User: The target is a DUF4936 family protein from Pseudomonadota.

Target sequence: MSDHLYVYFKVPDDRAAEALPHWHRWMETVAEATGVGGTLMRRPETRAGLQTWMECYADVPPAFDAALDGLWRQSGLTQWISGERMSERFVDLDVL

Starting minibinder: NSSRRNYRVLRAPINVIDDGKSVRVLVRMEDRDTGELVFEFVDFPIELPEDVVITATIDGGNIIYTIDGETQIVVTPNGDVYIRPAADAQ

Folding the sequences together gives this model.
Amino acid sequence: MSDHLYVYFKVPDDRAAEALPHWHRWMETVAEATGVGGTLMRRPETRAGLQTWMECYADVPPAFDAALDGLWRQSGLTQWISGERMSERFVDLDVL
Amino acid sequence: NSSRRNYRVLRAPINVIDDGKSVRVLVRMEDRDTGELVFEFVDFPIELPEDVVITATIDGGNIIYTIDGETQIVVTPNGDVYIRPAADAQ
């Protein structure tokens, strides 16, 4: 079993296409700085004019959350988000 | 929702949330038509102790979480999620 970090937030639907390349570059920056590659996903439905996006990071070390937060504060990407950026750790099981 | 029937479950990580008062399953899916990666949260109100044991197995294509040997959460390949008592706990 391993810890995965999931970071999720809302993006206005009418700005999502413009925001997306910024998130691709952001997640490349994270991978280069930390060695942890991520995946970007979204909820299937837009709700109240907002998309929900999620950055998924697998097998994260204990210090990863602080490193990610430090990089995020320098990113300038908060302008694209409506509301809070939420983080949750999940257990994902290697089932044999 | 008929559009959800076109999804295939890839992974379904689990977390204990609300200070032990709920279990959340993050259902990660692929749209079978487009290949797009999507997700949903499915939450079950269940109070759990801090030392709760959760184990997982795959049976018949379902991901089955067993919580303290008593309760199971089942994730189907199509993304349906439900809770049931473990057979030995009844």
């Amino acid at each position: 079993m391993s810890d995965h970090l999931y970071v999720y937030f809302k993006v206005p639907d009418d700005r999502a296409a413009e925001a997306l390349p910024h998130w691709h570059r952001w997640m490349e920056t994270v991978a280069e700085a930390t060695g942890v590659g991520g995946t970007l996903m979204r909820r299937p439905e837009t709700r109240a004019g907002l998309q929900t996006w999620m950055e998924c990071y697998a097998d994260v070390p204990p210090a990863f959350d602080a490193a990610l937060d430090g990089l995020w504060r320098q990113s300038g990407l908060t302008q694209w988000i409506s509301g809070e950026r939420m983080s949750e750790r999940f257990v994902d099981l290697d089932v044999l | 929702n008929s559009s959800r029937r076109n999804y295939r479950v890839l992974r379904a990580p689990i977390n204990v949330i609300d200070d032990g008062k709920s279990v959340r399953v993050l259902v990660r899916m692929e749209d079978r038509d487009t290949g797009e990666l999507v997700f949903e949260f499915v939450d079950f109100p269940i109070e759990l102790p801090e030392d709760v044991v959760i184990t997982a197995t795959i049976d018949g294509g379902n991901i089955i979480y067993t919580i303290d040997g008593e309760t199971q959460i089942v994730v189907t390949p199509n993304g349906d999620v439900y809770i049931r008592p473990a057979a030995d706990a009844q």

Advisor: All structures and effects on binding here are computed, not measured.

User: What is the expected effect of p.Arg24Met in the binder?

Advisor: It is expected to diminish binding sharply, so the starting design stays. Binder Arg24 forms a salt bridge with target Glu88 and rests against Phe90. With methionine, no reliable binding arrangement emerges, suggesting that the charge matters.

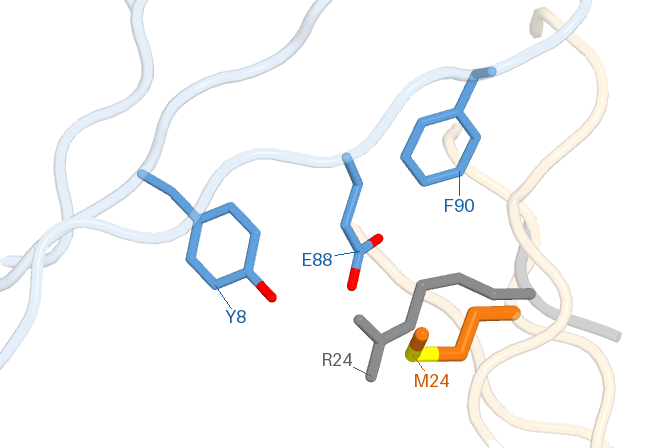
The p.Arg24Met variant overlaid on the earlier pose, with the old side chain gray, the new one orange and target Tyr8, Glu88 and Phe90 blue. Throughout, dashed lines are the polar contacts of just the one model drawn; the description keeps to bonds found in a majority of the models.

User: Is p.Asn15Gln an improvement or a regression?

Advisor: A predicted improvement, making it the best design so far. Both amides touch target Phe90, but the hydrogen bond moves from the target's Arg89 backbone to Glu88, perhaps through glutamine's longer reach. Binder Leu37 also gains a backbone hydrogen bond with target Arg42.

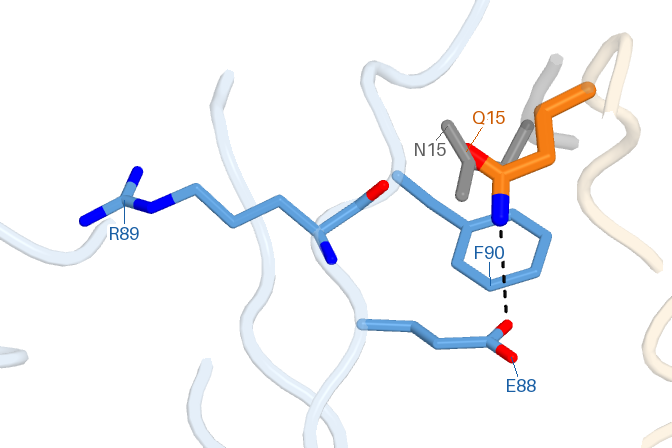
The p.Asn15Gln swap beside target Glu88, Arg89 and Phe90.

User: Should I prioritize adding p.Glu36Tyr?

Advisor: No, predicted binding falls. Binder Glu36 makes a salt bridge with target Arg42, whereas the uncharged tyrosine finds no lasting contact.

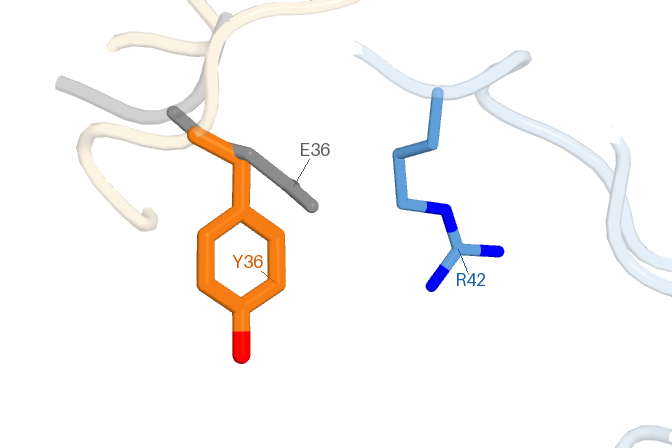
The p.Glu36Tyr swap beside target Arg42.

User: What should I expect from p.Pro13Trp/p.Glu40Trp?

Advisor: Much weaker predicted binding. Binder residue 13 keeps target Phe90 but trades Tyr6 for His4 and Asp92, while residue 40 exchanges its salt bridge with target Arg43 for contact with Pro44. Binder Arg28 also loses target Tyr6. This step cannot separate the two swaps.

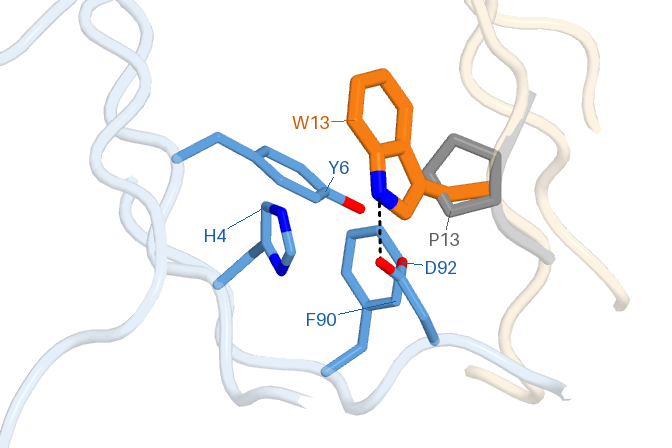
The p.Pro13Trp swap among target His4, Tyr6, Phe90 and Asp92.

User: Does p.Leu37Asp improve on the best design so far?

Advisor: No, it is a predicted regression. Aspartate still touches target Met41 but loses leucine's backbone hydrogen bond with target Arg42. A charged group probably suits the nonpolar methionine poorly.

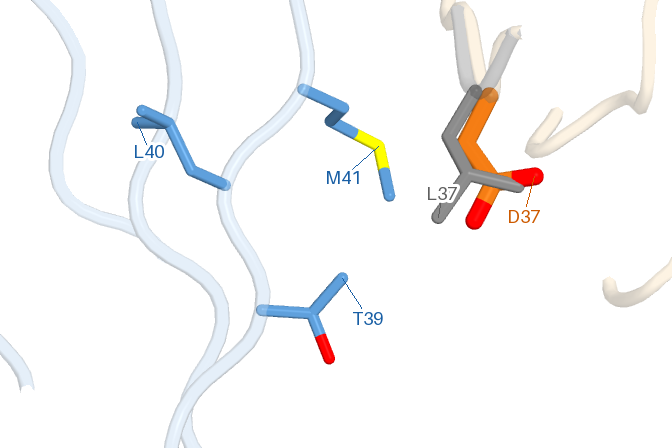
The p.Leu37Asp swap near target Thr39, Leu40 and Met41.

User: Is p.Phe39Lys worth prioritizing?

Advisor: No, modelled binding drops steeply. Binder Phe39 lies against target Met41, Arg42, Arg43, Thr52 and Met54, and pairs backbones with Arg42. The lysine variant cannot be placed confidently, plausibly because it removes a well-packed ring and brings positive charge near arginines.

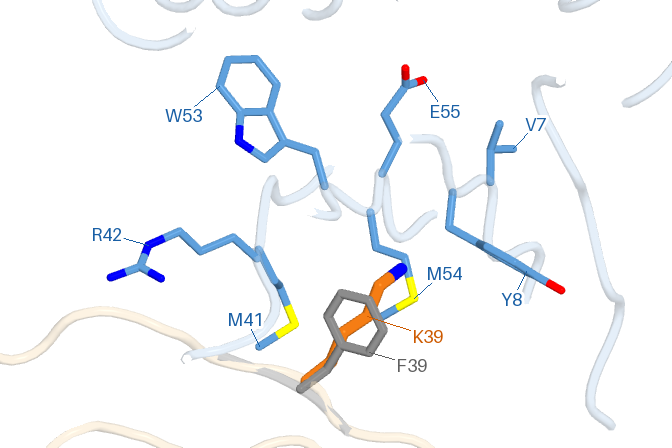
The p.Phe39Lys variant overlaid on the earlier pose, near target Met41, Arg42 and Met54.

User: How is p.Arg24His/p.Leu37Tyr expected to affect binding?

Advisor: It is expected to weaken it greatly. Binder Arg24 pairs with target Glu88, and binder Leu37 meets target Met41 and Arg42, but the variant gives no dependable complex. Losing arginine may suffice, as the first step suggests, so tyrosine's own effect is unknown.

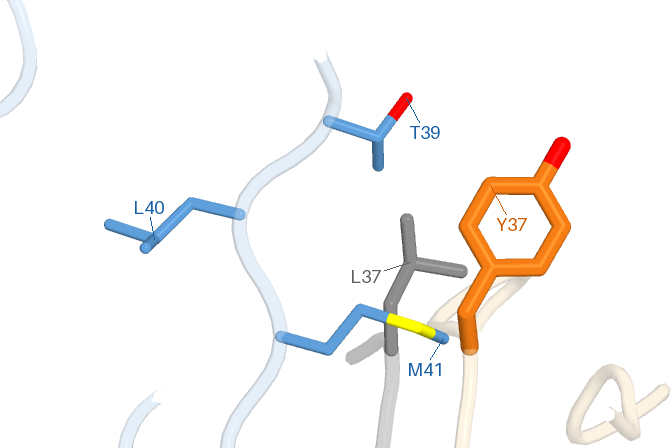
The p.Leu37Tyr swap overlaid on the earlier pose, near target Thr39, Leu40 and Met41.

User: Is p.Tyr65Arg a gain or a setback?

Advisor: A large predicted setback. Binder Tyr65 sits against target Leu93, and with arginine the binder's placement becomes uncertain. That leucine probably prefers an aromatic face to a charged neighbor.

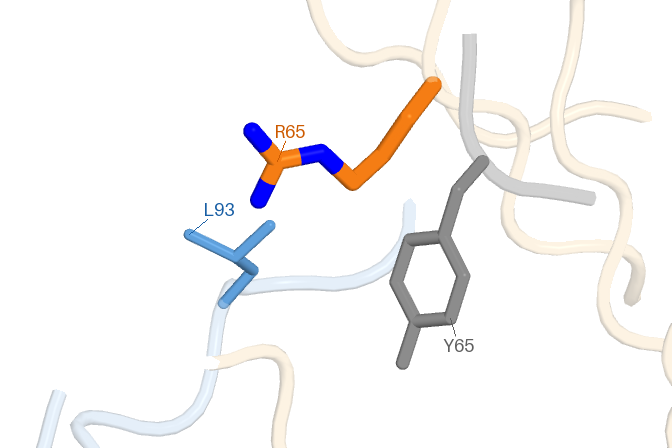
The p.Tyr65Arg variant overlaid on the earlier pose, beside target Leu93.

User: Should p.Phe41Leu be a priority?

Advisor: No, computed binding falls heavily. Binder Phe41 contacts target Tyr8, while the leucine variant has no convincing fit. Leucine is also hydrophobic, so the ring's size or flatness seems important.

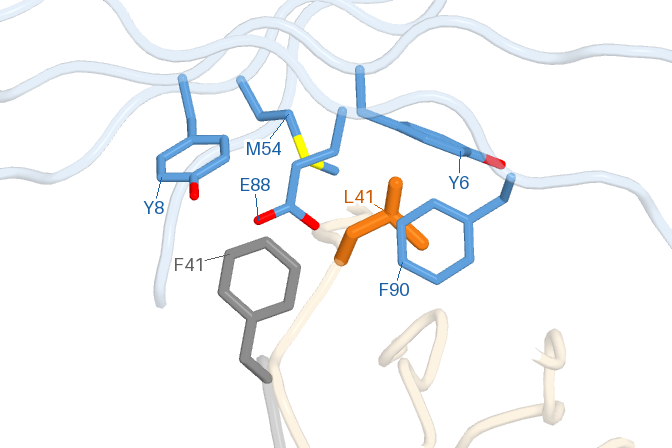
The p.Phe41Leu variant overlaid on the earlier pose, near target Tyr8, Met54 and Phe90.

User: What effect should p.Arg24Asn/p.Leu37Asn have?

Advisor: A severe predicted loss of binding. Short, neutral amides replace the binder's partners for target Glu88 and Met41, and no trustworthy arrangement results. This again fits a need for Arg24, though either swap could contribute.

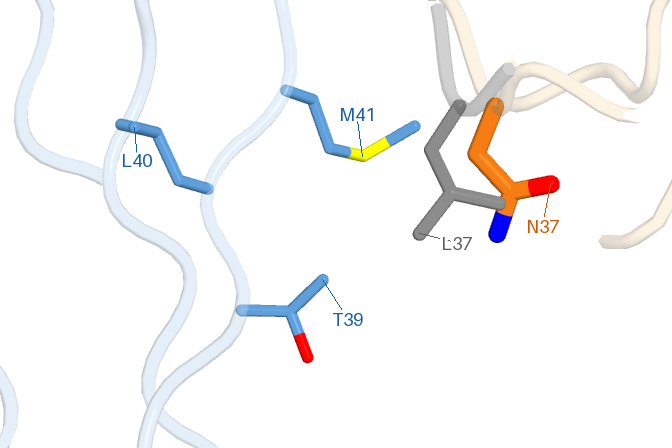
The p.Leu37Asn swap near target Thr39, Leu40 and Met41.

User: Is p.Glu40Trp alone an improvement or a regression?

Advisor: A large predicted regression. Tryptophan touches target Pro44 but gives up glutamate's salt bridge with target Arg43. A new bridge from binder Arg11 to target Asp94 does not compensate. This swap could therefore explain the earlier double tryptophan result by itself.

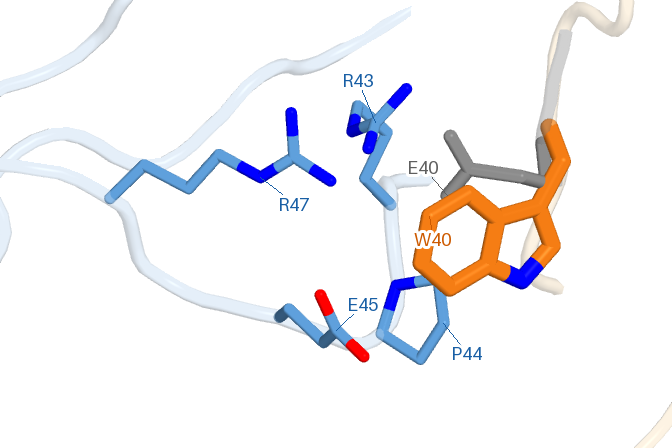
The p.Glu40Trp swap beside target Arg43, Pro44, Glu45 and Arg47.

User: Should I favor p.Gly20His/p.Arg28Leu when choosing binders to make?

Advisor: Yes, predicted binding rises, and both swaps join Gln15 in the best design so far. Binder Leu28 keeps arginine's packing against target Tyr6 and Met41, without the Tyr6 hydrogen bond or Cys56 contact. Binder Thr55 also picks up target Leu96, while binder loop residue 20 has no stable contact before or after. Leucine may suit that largely nonpolar patch, but neither swap is tested alone.

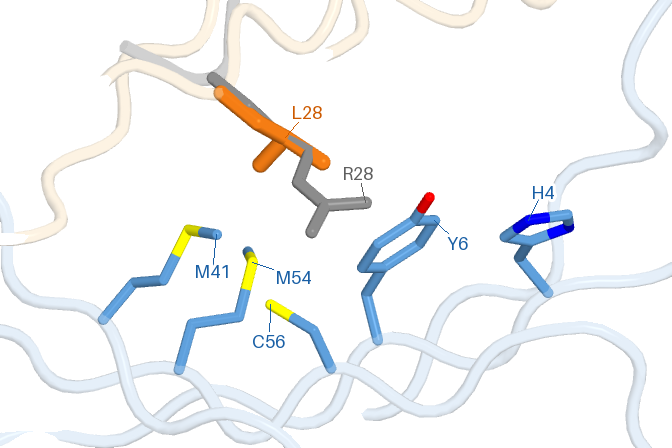
The p.Arg28Leu swap near target Tyr6, Met41 and Cys56.

User: What is p.Ala56Met expected to do?

Advisor: It is expected to enhance binding, and it is carried forward. Like alanine, methionine touches target Val95 and shares a backbone hydrogen bond with Leu96, but it also reaches Leu93, probably covering this hydrophobic tail better. The model also regains the hydrogen bond from binder Gln15 to target Glu88.

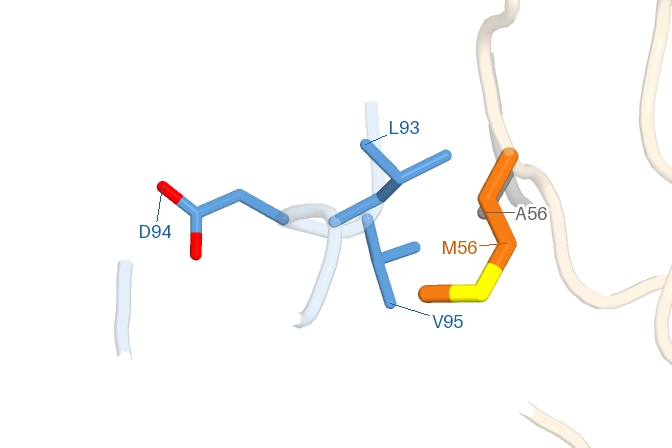
The p.Ala56Met swap beside target Leu93, Asp94 and Val95.

User: Is p.Leu37Ile/p.Glu40Arg better or worse than that design?

Advisor: It is predicted to be far worse. Isoleucine preserves leucine's contacts with target Met41 and Arg42, but binder Arg40 loses target Arg43 and Pro44. Reversing the charge beside Arg43 is the likelier cause, though this step does not isolate it.

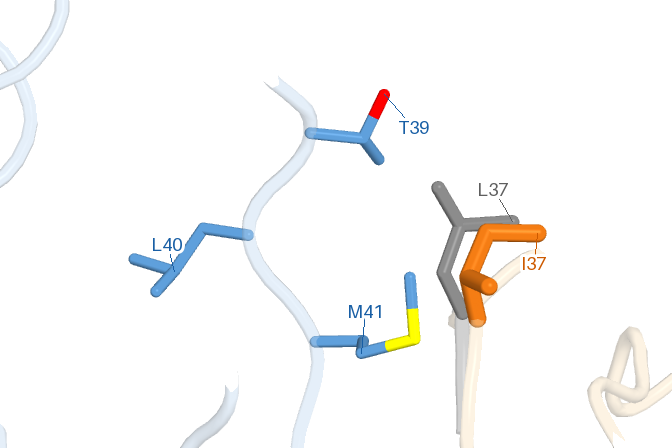
The p.Leu37Ile swap near target Thr39, Leu40 and Met41.

User: Does p.Glu40Met deserve priority?

Advisor: No, predicted binding falls sharply. Methionine keeps neither the salt bridge with target Arg43 nor the Pro44 contact. Since neutral replacements also fare badly, glutamate's negative charge appears to be what counts.

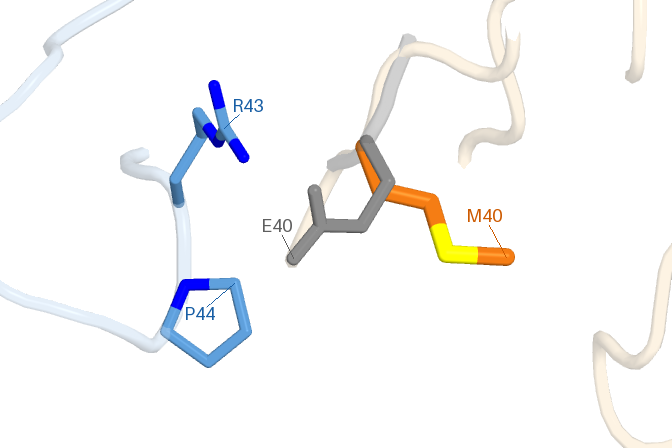
The p.Glu40Met swap beside target Arg43 and Pro44.

User: What is the expected effect of p.Leu28Ile?

Advisor: Binding is expected to diminish greatly. Both isomers touch target Tyr6 and Met41, so local contacts do not explain it. Elsewhere, binder Gln15 loses its hydrogen bond to target Glu88 and binder Arg24 its packing there, possibly because branching nearer the backbone shifts the fit.

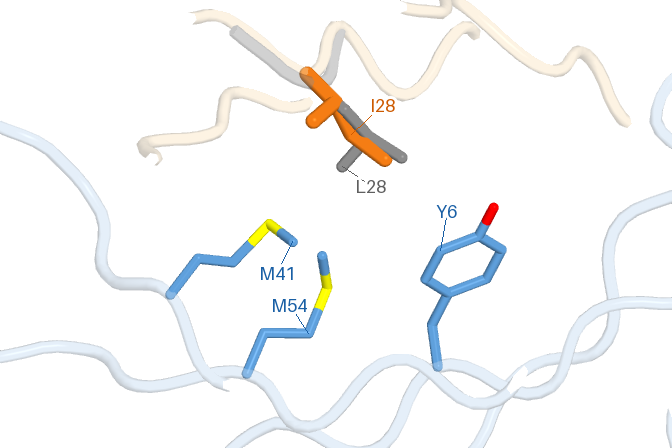
The p.Leu28Ile swap among target Tyr6, Met41 and Met54.

User: Is p.Leu26Val an advance or a regression?

Advisor: A large predicted regression. Valine retains target Tyr6 and Phe90 but loses leucine's contact with Met54, presumably for lack of reach. Binder Leu28 also loses target Tyr6, and the same Glu88 contacts disappear as in the previous step.

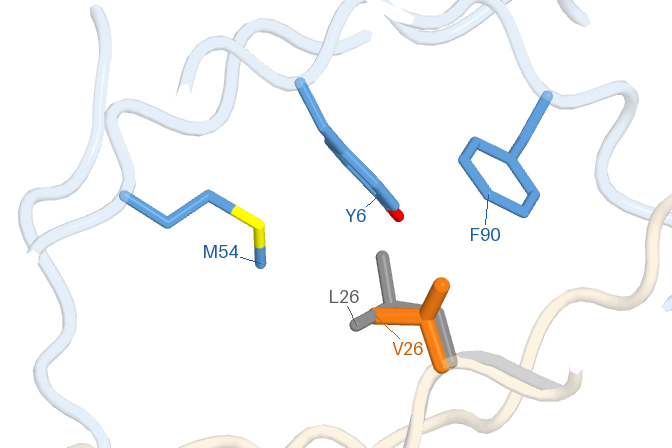
The p.Leu26Val swap among target Tyr6, Met54 and Phe90.

User: Which design is best overall?

Advisor: The one carrying p.Asn15Gln/p.Gly20His/p.Arg28Leu/p.Ala56Met. It is predicted to bind far better than the start, with a confidently modelled interface.

Its sequence: NSSRRNYRVLRAPIQVIDDHKSVRVLVLMEDRDTGELVFEFVDFPIELPEDVVITMTIDGGNIIYTIDGETQIVVTPNGDVYIRPAADAQ

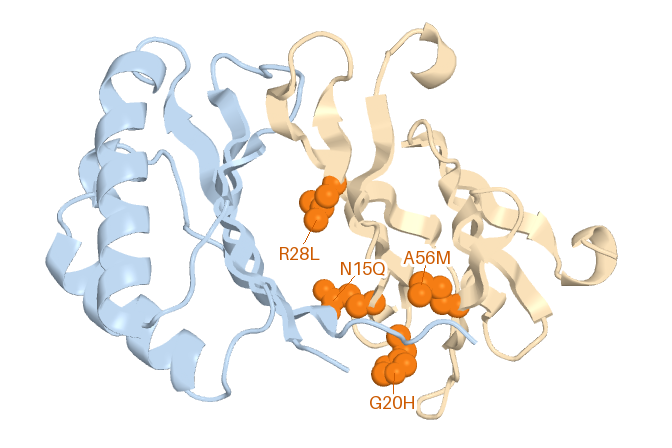
The final complex, with the target pale blue, the binder pale orange and side chains that differ from the start as orange spheres.

User: What does this target want from a binder?

Advisor: The predictions favor closely fitted hydrophobic side chains over the target's strands. Binder Leu26, Leu28, Phe39 and Phe41 together cover target Tyr6, Tyr8, Met41, Met54 and Phe90, while binder Leu37 and Phe39 pair backbones with target Arg42. Along the target's tail, they favor a long nonpolar side chain at binder position 56, against target Leu93 and Val95, and an aromatic one at binder position 65.

Around that packing, they favor complementary charges: binder Arg24 for target Glu88, supported by a hydrogen bond from binder Gln15, and binder Glu36 and Glu40 for target Arg42 and Arg43.

They disfavor removing those charges or putting charge at binder positions 37, 39 or 65. Shape matters too, since even the conservative choices of valine at 26, isoleucine at 28 and leucine at 41 carry large predicted costs.